The target is a DUF2254 domain-containing protein from Pedobacter endophyticus, possibly just one domain of it.

Target sequence: MWWPVWPETEGSLSPKYTNIHGGQNIDANYYYGFRQLMEVAVKALSPGINDPGTAILSLQVLGHLLKFRSEYYPKHAIVDRDNVSRIFVKERTFEEIFAECIYPIWDYGKHDRLLTMELHHILLLLWTQTTRPVFDKMLNEIRRSTMYQDIELGFKGT

The starting design is an 88-residue minibinder: MSKEEKKEKKKREIEERREEIAEDLRKRQKRFTKSIKKLMKKLKKKRKKAKKKGEKGEHRAENIEIIIRALKTIMSAFHGDIEEIIKQ

The two are predicted to dock like this:
């Protein structure tokens, strides 16, 4: 219910034109897309569905988009005609989007072997591209998890 | 240098900075579009394969369709944001 569909009927006077006033409508549109991907993954991991393959596919798409979001930088000062600094600050930071998308997927998927390994792999790839505290925190949390440790012990025990 | 000449020089410097930002944003927009189209192709292939596998595959194909729609939403928002910034 809260995960609204992008208004496809919006033509000339859509909320996009009001984004000029503060950029908030633009940030909300990014949000809807990222949250849709998170919701698909979480639903797929739910006990009633239990489809980790679909969850992993959505997670892989999220990883790809987070890589681009990490490189996107709209925060440069945009100076108006009187040389007064105007800073267009996106409403949500990369860290906020990452946490809102990735943490729920981990919470629902930490007991699944394939999901655990894929998320760890994606985070390592993101970490090698850009060092961010959120990556370190999440990698450490995964490595401390029961599933991850069980995987590591299984390799060593054979 | 006159007051008028200093004001004009400042305006030129601001415009040059805007053009540099606009060029960088167009470059990022092109990279993003190319990457998303490539990802979209892969998702459409997976959707087609999923449809061949009966009722469970149809359910998976429906979820892939939602993923494709989310990508279209993000791509549209990204292009709109870039175009608005460049216009300024």
């Amino acid at each position: 219910m809260w995960w609204p569909v992008w208004p496809e009927t919006e033509g000339s006077l859509s909320p996009k034109y009001t984004n000029i006033h503060g950029g908030q409508n633009i940030d909300a549109n990014y949000y809807y897309g990222f949250r849709q991907l998170m919701e698909v993954a979480v639903k797929a991991l739910s006990p009633g569905i239990n489809d980790p393959g679909t969850a992993i596919l959505s997670l892989q798409v999220l990883g790809h988009l987070l890589k681009f979001r990490s490189e996107y930088y709209p925060k440069h000062a945009i100076v108006d005609r009187d040389n007064v600094s105007r800073i267009f600050v996106k409403e949500r930071t990369f860290e906020e989007i990452f946490a809102e998308c990735i943490y729920p997927i981990w919470d629902y998927g930490k007991h699944d072997r394939l999901l655990t390994m894929e998320l760890h792999h994606i985070l390592l790839l993101l970490w090698t591209q850009t060092t961010r505290p959120v990556f370190d925190k999440m990698l450490n949390e995964i490595r401390r998890s029961t599933m991850y440790q069980d995987i590591e012990l299984g390799f060593k025990g054979t | 240098m006159s007051k008028e000449e200093k004001k004009e020089k400042k305006k030129r410097e601001i415009e040059e900075r805007r053009e540099e930002i606009a060029e960088d944003l167009r470059k990022r927009q092109k990279r993003f579009t190319k990457s998303i189209k490539k990802l979209m192709k892969k998702l459409k292939k997976k959707r087609k394969k999923a449809k061949k596998k009966g009722e469970k595959g149809e359910h998976r194909a429906e979820n892939i369709e939602i993923i494709i729609r989310a990508l279209k939403t993000i791509m549209s928002a990204f292009h709109g944001d870039i175009e608005e910034i460049i216009k300024q």

The site is mostly helical. The target offers a nonpolar surface formed by Tyr30, Phe34, Leu37, Val40, Leu57, Val61, Leu65 and Phe68, with polar residues, strands and loops nearby, and the binder lays two helices against it. All structures and outcomes here are computed from models, not measured. Each trial is compared with the parent sequence, meaning the best design so far.

## Trial 1

What does Ile74His do in the binder's second helix?

Prediction: The modelled interaction gets weaker, so the mutation is dropped. Ile74 rests against the target's Tyr30, Gly33, Phe34 and Leu65. Histidine keeps those neighbours and adds a hydrogen bond to the Tyr30 backbone, but that probably does not repay the cost of putting a polar ring in a greasy pocket.

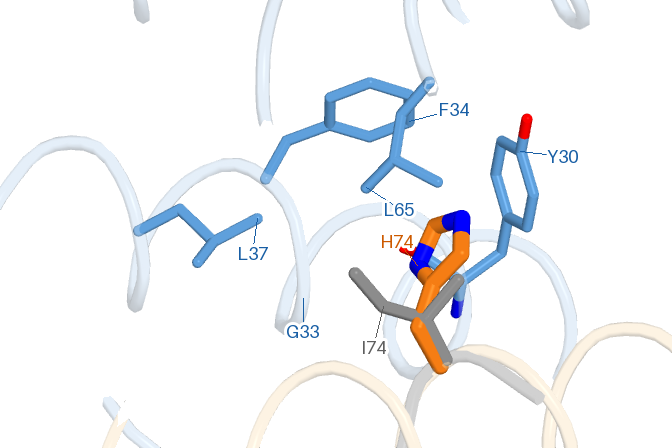
Ile74His beside the target's Tyr30, Phe34 and Leu65, with the old side chain gray, the new one orange and target residues blue. In every panel, a dashed line is a polar contact in that particular model; the text follows the consensus of the predictions, so the two can differ.

## Trial 2

How does Thr73Asn, one position earlier, fare?

Prediction: It is predicted to be advantageous and joins the parent sequence. Threonine only grazes the target's Asn29 and Gln36, and asparagine only Gln36, so local contacts explain little. Elsewhere, the binder's Arg31 gains packing and a hydrogen bond with the target's Tyr72, which may contribute.

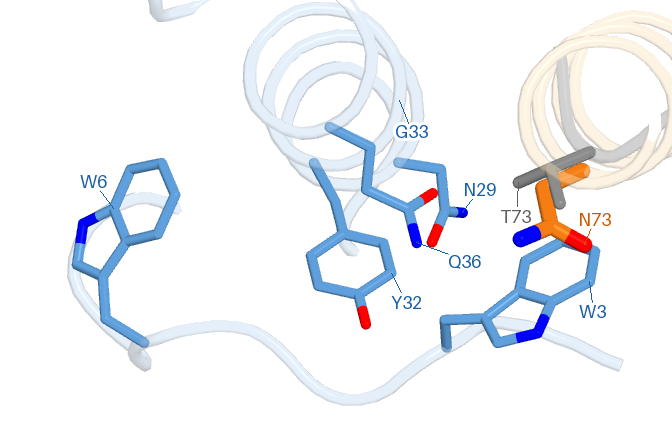
Thr73Asn near the target's Asn29, Gly33 and Gln36.

## Trial 3

What follows from Arg18Ala in the first helix?

Prediction: The change is predicted to be damaging, and Arg18 stays. The arginine merely brushes the target's Arg86, while alanine has no lasting contact. The binder shifts its pose, but so faint a lost contact does not account for the result.

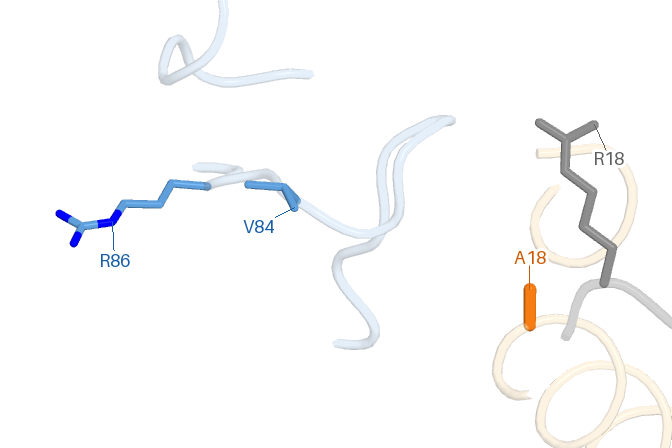
Arg18Ala near the target's Val84 and Arg86.

## Trial 4

What is the combined effect of Ile14Leu + Ile67Met + Asp81Gln?

Prediction: The modelled interaction gets stronger, and all three mutations are carried forward. Position 14 has no stable contact before or after. Met67 retains the target's Leu37, Leu57 and Ser58 but loses Val40 and Val61. Gln81, like the aspartate, touches the target's Ile26 and hydrogen-bonds to Tyr73. A flexible methionine may fit better, or removing a negative charge may help, but no single mutation can be credited.

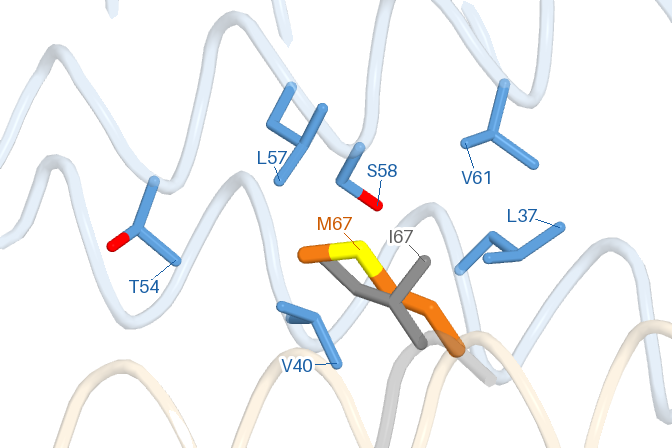
Ile67Met among the target's Leu37, Val40, Leu57, Ser58 and Val61.

## Trial 5

Does shortening a side chain with Leu14Ala matter?

Prediction: It is predicted to be tolerated, with no gain, so Leu14 remains. Neither residue holds a contact with the target, which suggests that leucine's bulk contributes little here.

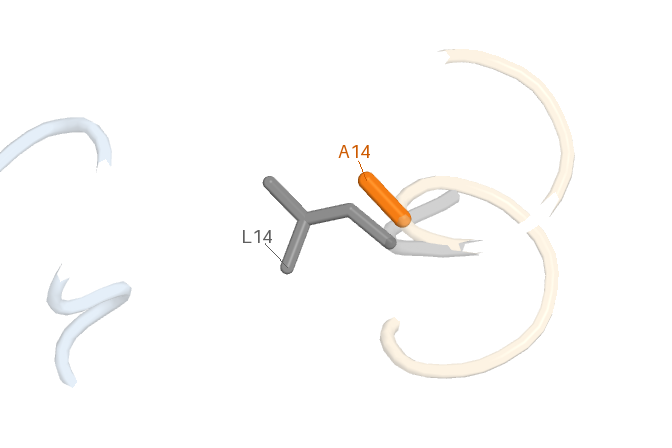
Leu14Ala with the old binder laid onto the new pose and no target residue close enough to draw.

## Trial 6

What happens with Arg18Lys, which keeps the positive charge?

Prediction: The modelled interaction is about the same, and the parent sequence stands. Arg18 has no persistent contact in this parent, and lysine just reaches the target's Asn83. The pose moves, bringing the binder's Ala77 against the target's Ile26. Since alanine at position 18 did worse, length or positive charge may matter there.

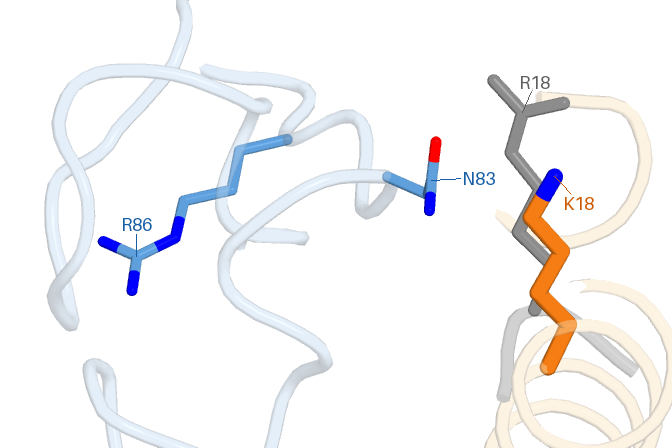
Arg18Lys near the target's Asn83 and Arg86.

## Trial 7

How does the design respond to the added charge of Leu14Arg?

Prediction: This mutation is predicted to be tolerated but is not adopted. Arginine, like leucine, finds no regular partner, although the pose shifts and the binder's Phe78 meets the target's Pro74. Position 14 appears indifferent to both size and charge.

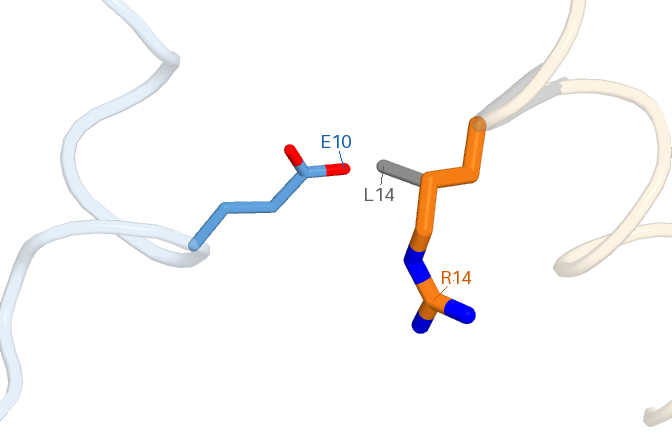
Leu14Arg near the target's Glu10, with the old binder laid onto the new pose.

## Trial 8

What comes of Ala77Gly in the second helix?

Prediction: The modelled interaction gets stronger, and Gly77 enters the parent sequence. Alanine lies against the target's Asn29 and Tyr30, whereas glycine only skims Ile26 and Tyr30. As the pose adjusts, the binder's Asn73 gains a hydrogen bond to the target's Gln36, and Phe78 reaches the target's Pro74. Glycine usually destabilizes a helix, but here losing the methyl group may let the two proteins settle together better.

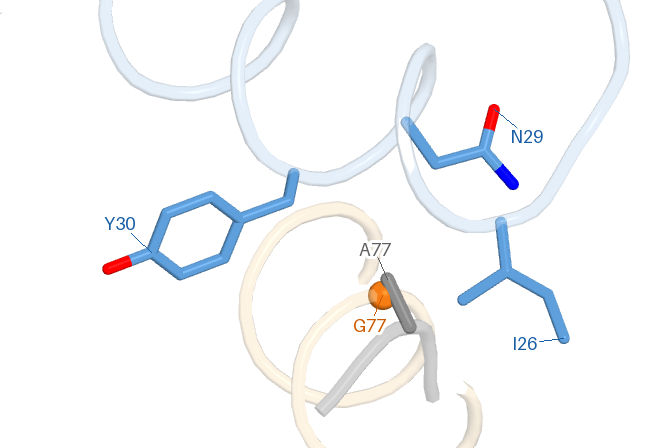
Ala77Gly facing the target's Ile26, Asn29 and Tyr30.

## Trial 9

Where does Lys3Glu + Ala70Ile + Ile74Met leave the design?

Prediction: The set is predicted to be tolerated, and the parent sequence is unchanged. Position 3 stays out of contact. Ile70 keeps alanine's target neighbours Gly33, Gln36 and Leu37, and Met74 occupies the same pocket as isoleucine. In a shifted pose, the binder's Phe32 gains the target's Tyr30, while Asn73 loses its hydrogen bond to the target's Gln36, among other exchanges. Methionine plausibly preserves the nonpolar fit at 74, though opposing effects could be cancelling.

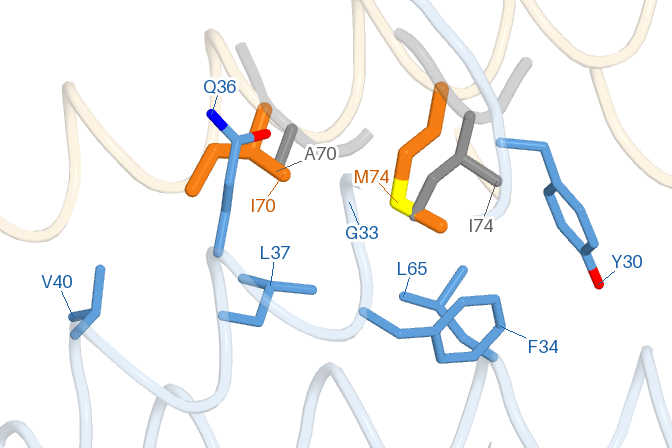
Ile74Met and Ala70Ile beside the target's Tyr30, Gly33, Phe34, Gln36 and Leu37.

## Trial 10

What about Arg18Glu + Ile21Val + Ala70Val?

Prediction: Together they are predicted to be damaging, and none is kept. Glu18 picks up the target's Arg81, Val21 loses isoleucine's contact with the target's Ile87, and Val70 keeps alanine's neighbours. The pose shifts, costing hydrogen bonds from the binder's Arg28 and Asn73 to the target's Tyr72 backbone and Gln36, respectively. Charge reversal, lost packing or the branched valine at 70 could each be responsible.

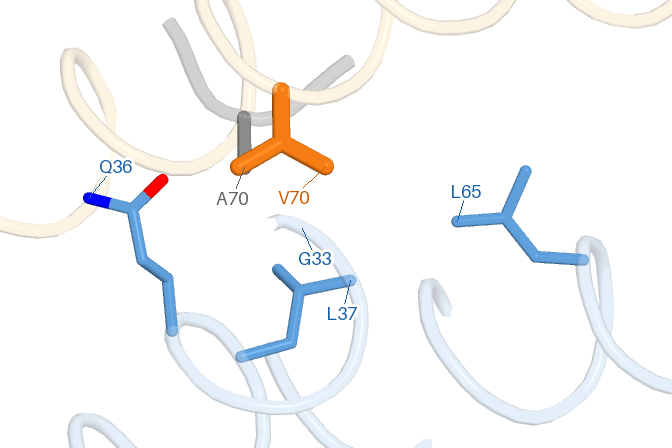
Ala70Val beside the target's Gly33, Gln36 and Leu37.

## Trial 11

How does Gln81Ile affect the interface?

Prediction: The modelled interaction gets weaker, so glutamine is retained. In this parent, Gln81 hydrogen-bonds to the target's Asp27 and Tyr73. Isoleucine leans on the target's Ile26 and Tyr30 instead, but its side chain cannot form hydrogen bonds. Those polar links seem worth more than the added nonpolar contact.

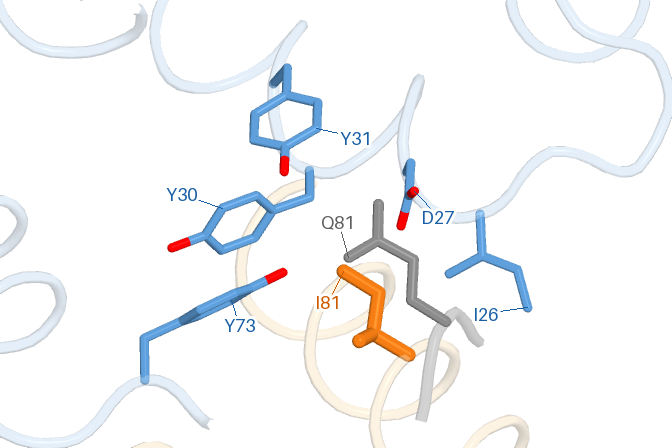
Gln81Ile among the target's Ile26, Asp27, Tyr30 and Tyr73.

## Trial 12

What does Arg28Ile do in the first helix?

Prediction: It is predicted to be advantageous and becomes part of the parent sequence. Arginine's hydrogen bond to the target's Tyr72 backbone gives way to isoleucine packing against Phe68. The binder's Arg31 also reaches that ring, and Gln81 gains backbone hydrogen bonding with the target's Asp27, though Phe78 loses the target's Pro74. A compact hydrocarbon side chain probably suits this aromatic patch better than a long charged one.

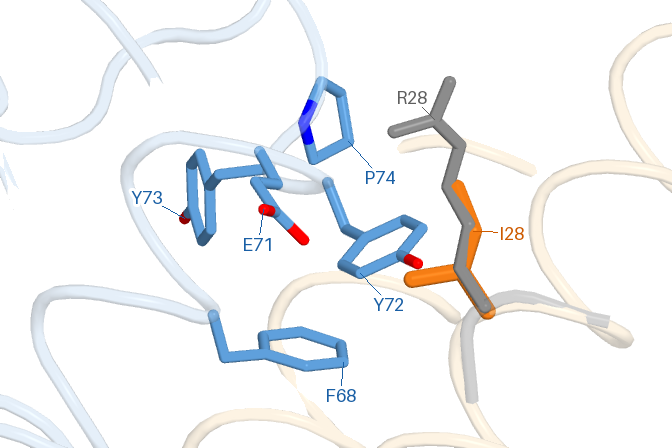
Arg28Ile near the target's Phe68, Glu71 and Tyr72.

## Trial 13

What results from Arg17Leu?

Prediction: The modelled interaction holds level, and Arg17 stays. Leucine keeps contact with the target's Asp80 but gives up arginine's hydrogen bond to the Val79 backbone. The binder's Lys10 gains a salt bridge with the target's Asp80, while Glu13 comes near the like-charged target residue Asp82. These gains and losses may balance out.

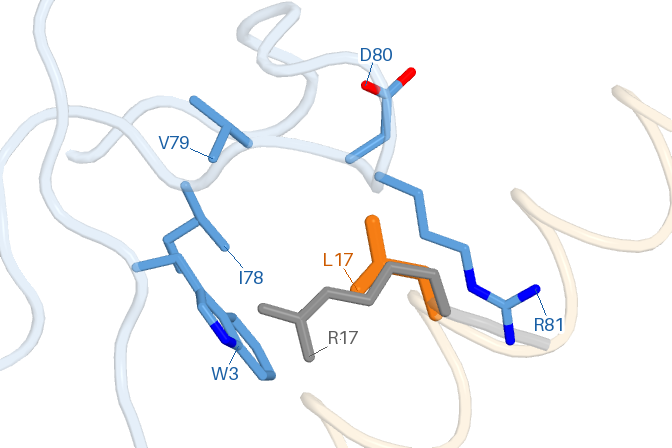
Arg17Leu beside the target's Val79, Asp80 and Arg81.

## Trial 14

How does the design take Arg60Ile in the second helix?

Prediction: It is predicted to be tolerated, without displacing the parent sequence. Arg60 forms a salt bridge with the target's Asp51 and a hydrogen bond with Thr54, whereas isoleucine hardly reaches either. These bonds may bring little net benefit because water competes for the same groups.

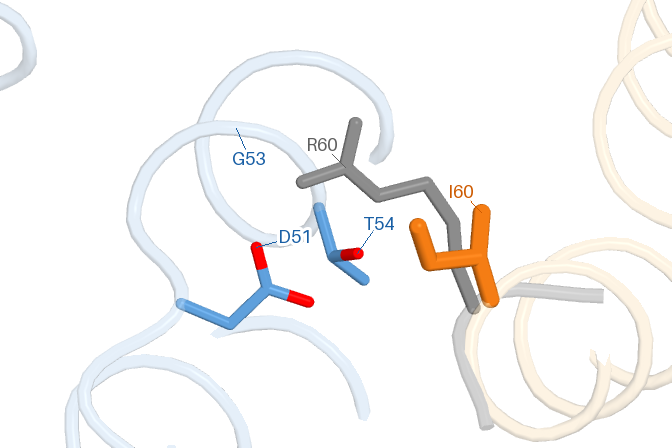
Arg60Ile near the target's Asp51, Gly53 and Thr54.

## Trial 15

What does the larger ring of Phe78Trp bring?

Prediction: A weaker modelled interaction, so Phe78 is kept. Phenylalanine nestles among the target's Tyr30, Phe68 and Tyr73, but tryptophan retains only Tyr30. The binder's Gln81 also loses its backbone hydrogen bonding with the target's Asp27. The larger ring apparently fits this aromatic cluster poorly and disturbs its neighbours.

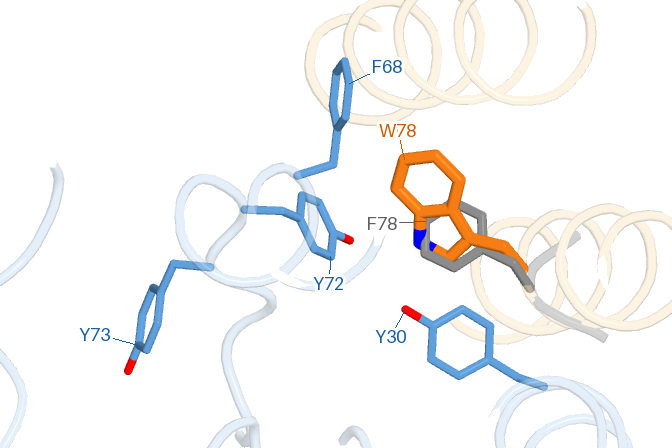
Phe78Trp among the target's Tyr30, Phe68, Tyr72 and Tyr73.

## Trial 16

What is the effect of Gly77Tyr?

Prediction: The modelled interaction gets much weaker, and glycine remains. Tyrosine presses against the target's Ile26, Asp27, Asn29 and Tyr30, which glycine only skims. The pose changes: the binder's Asn73 loses the target's Asn29 and Gln36, and Arg31 loses the target's Tyr72. With glycine ahead of both alanine and tyrosine, the likely explanation is a lack of room.

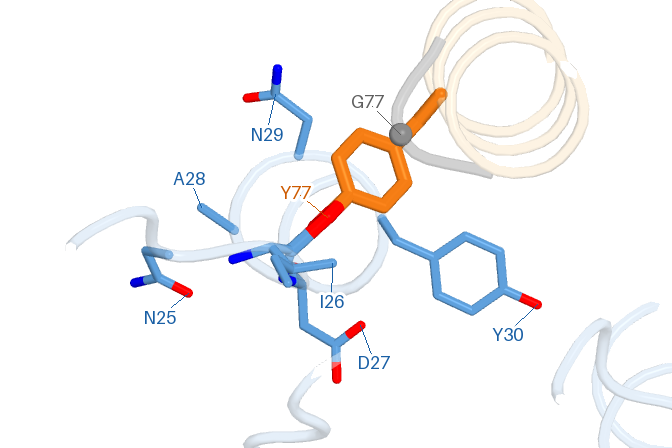
Gly77Tyr beside the target's Ile26, Asp27, Asn29 and Tyr30.

## Trial 17

What happens with Leu43Ala in the first helix?

Prediction: The mutation is predicted to be damaging and is discarded. Leu43 covers the target's Leu57 and Val61, which alanine cannot reach. The binder's Asn63 also loses the target's Val40 and Thr54, and Leu71 loses the target's Leu65, suggesting that Leu43 helps seat both helices.

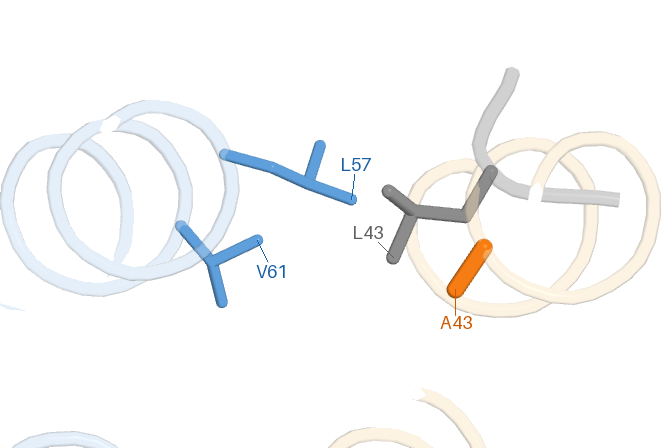
Leu43Ala facing the target's Leu57 and Val61.

## The resulting design

The best design comes from trial 12 and carries Ile14Leu + Arg28Ile + Ile67Met + Thr73Asn + Ala77Gly + Asp81Gln. Its modelled interaction is much stronger than that of the starting design, and its interface is predicted with confidence.

Final sequence: MSKEEKKEKKKRELEERREEIAEDLRKIQKRFTKSIKKLMKKLKKKRKKAKKKGEKGEHRAENIEIMIRALKNIMSGFHGQIEEIIKQ

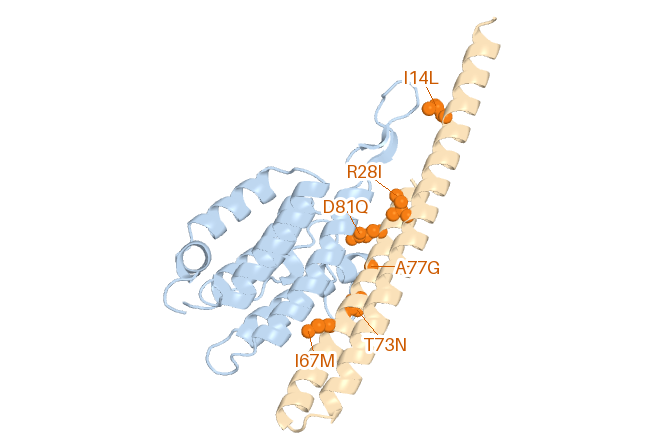
The whole final complex, with the target pale blue, the binder pale orange and side chains that differ from the start as orange spheres.

For this target, the predictions favor nonpolar side chains along the central surface: binder Leu43 over the target's Leu57 and Val61, Ile74 between the target's Tyr30, Phe34 and Leu65, and Ile28 and Phe78 against the target's Phe68. Binder Phe32, Met67 and Leu71 complete this core, though none was tested alone.

Around it, they favor glycine at binder position 77, asparagine at 73 near the target's Gln36, and a hydrogen-bonding residue such as glutamine at 81, facing the target's Asp27 and Tyr73. Binder position 18 does best with arginine or lysine, for reasons the contacts leave unclear, while 14, 17 and 60 accept the substitutions tried. The predictions argue against histidine at 74, alanine at 18 or 43, tryptophan at 78, isoleucine at 81 and, above all, a bulky residue such as tyrosine at 77.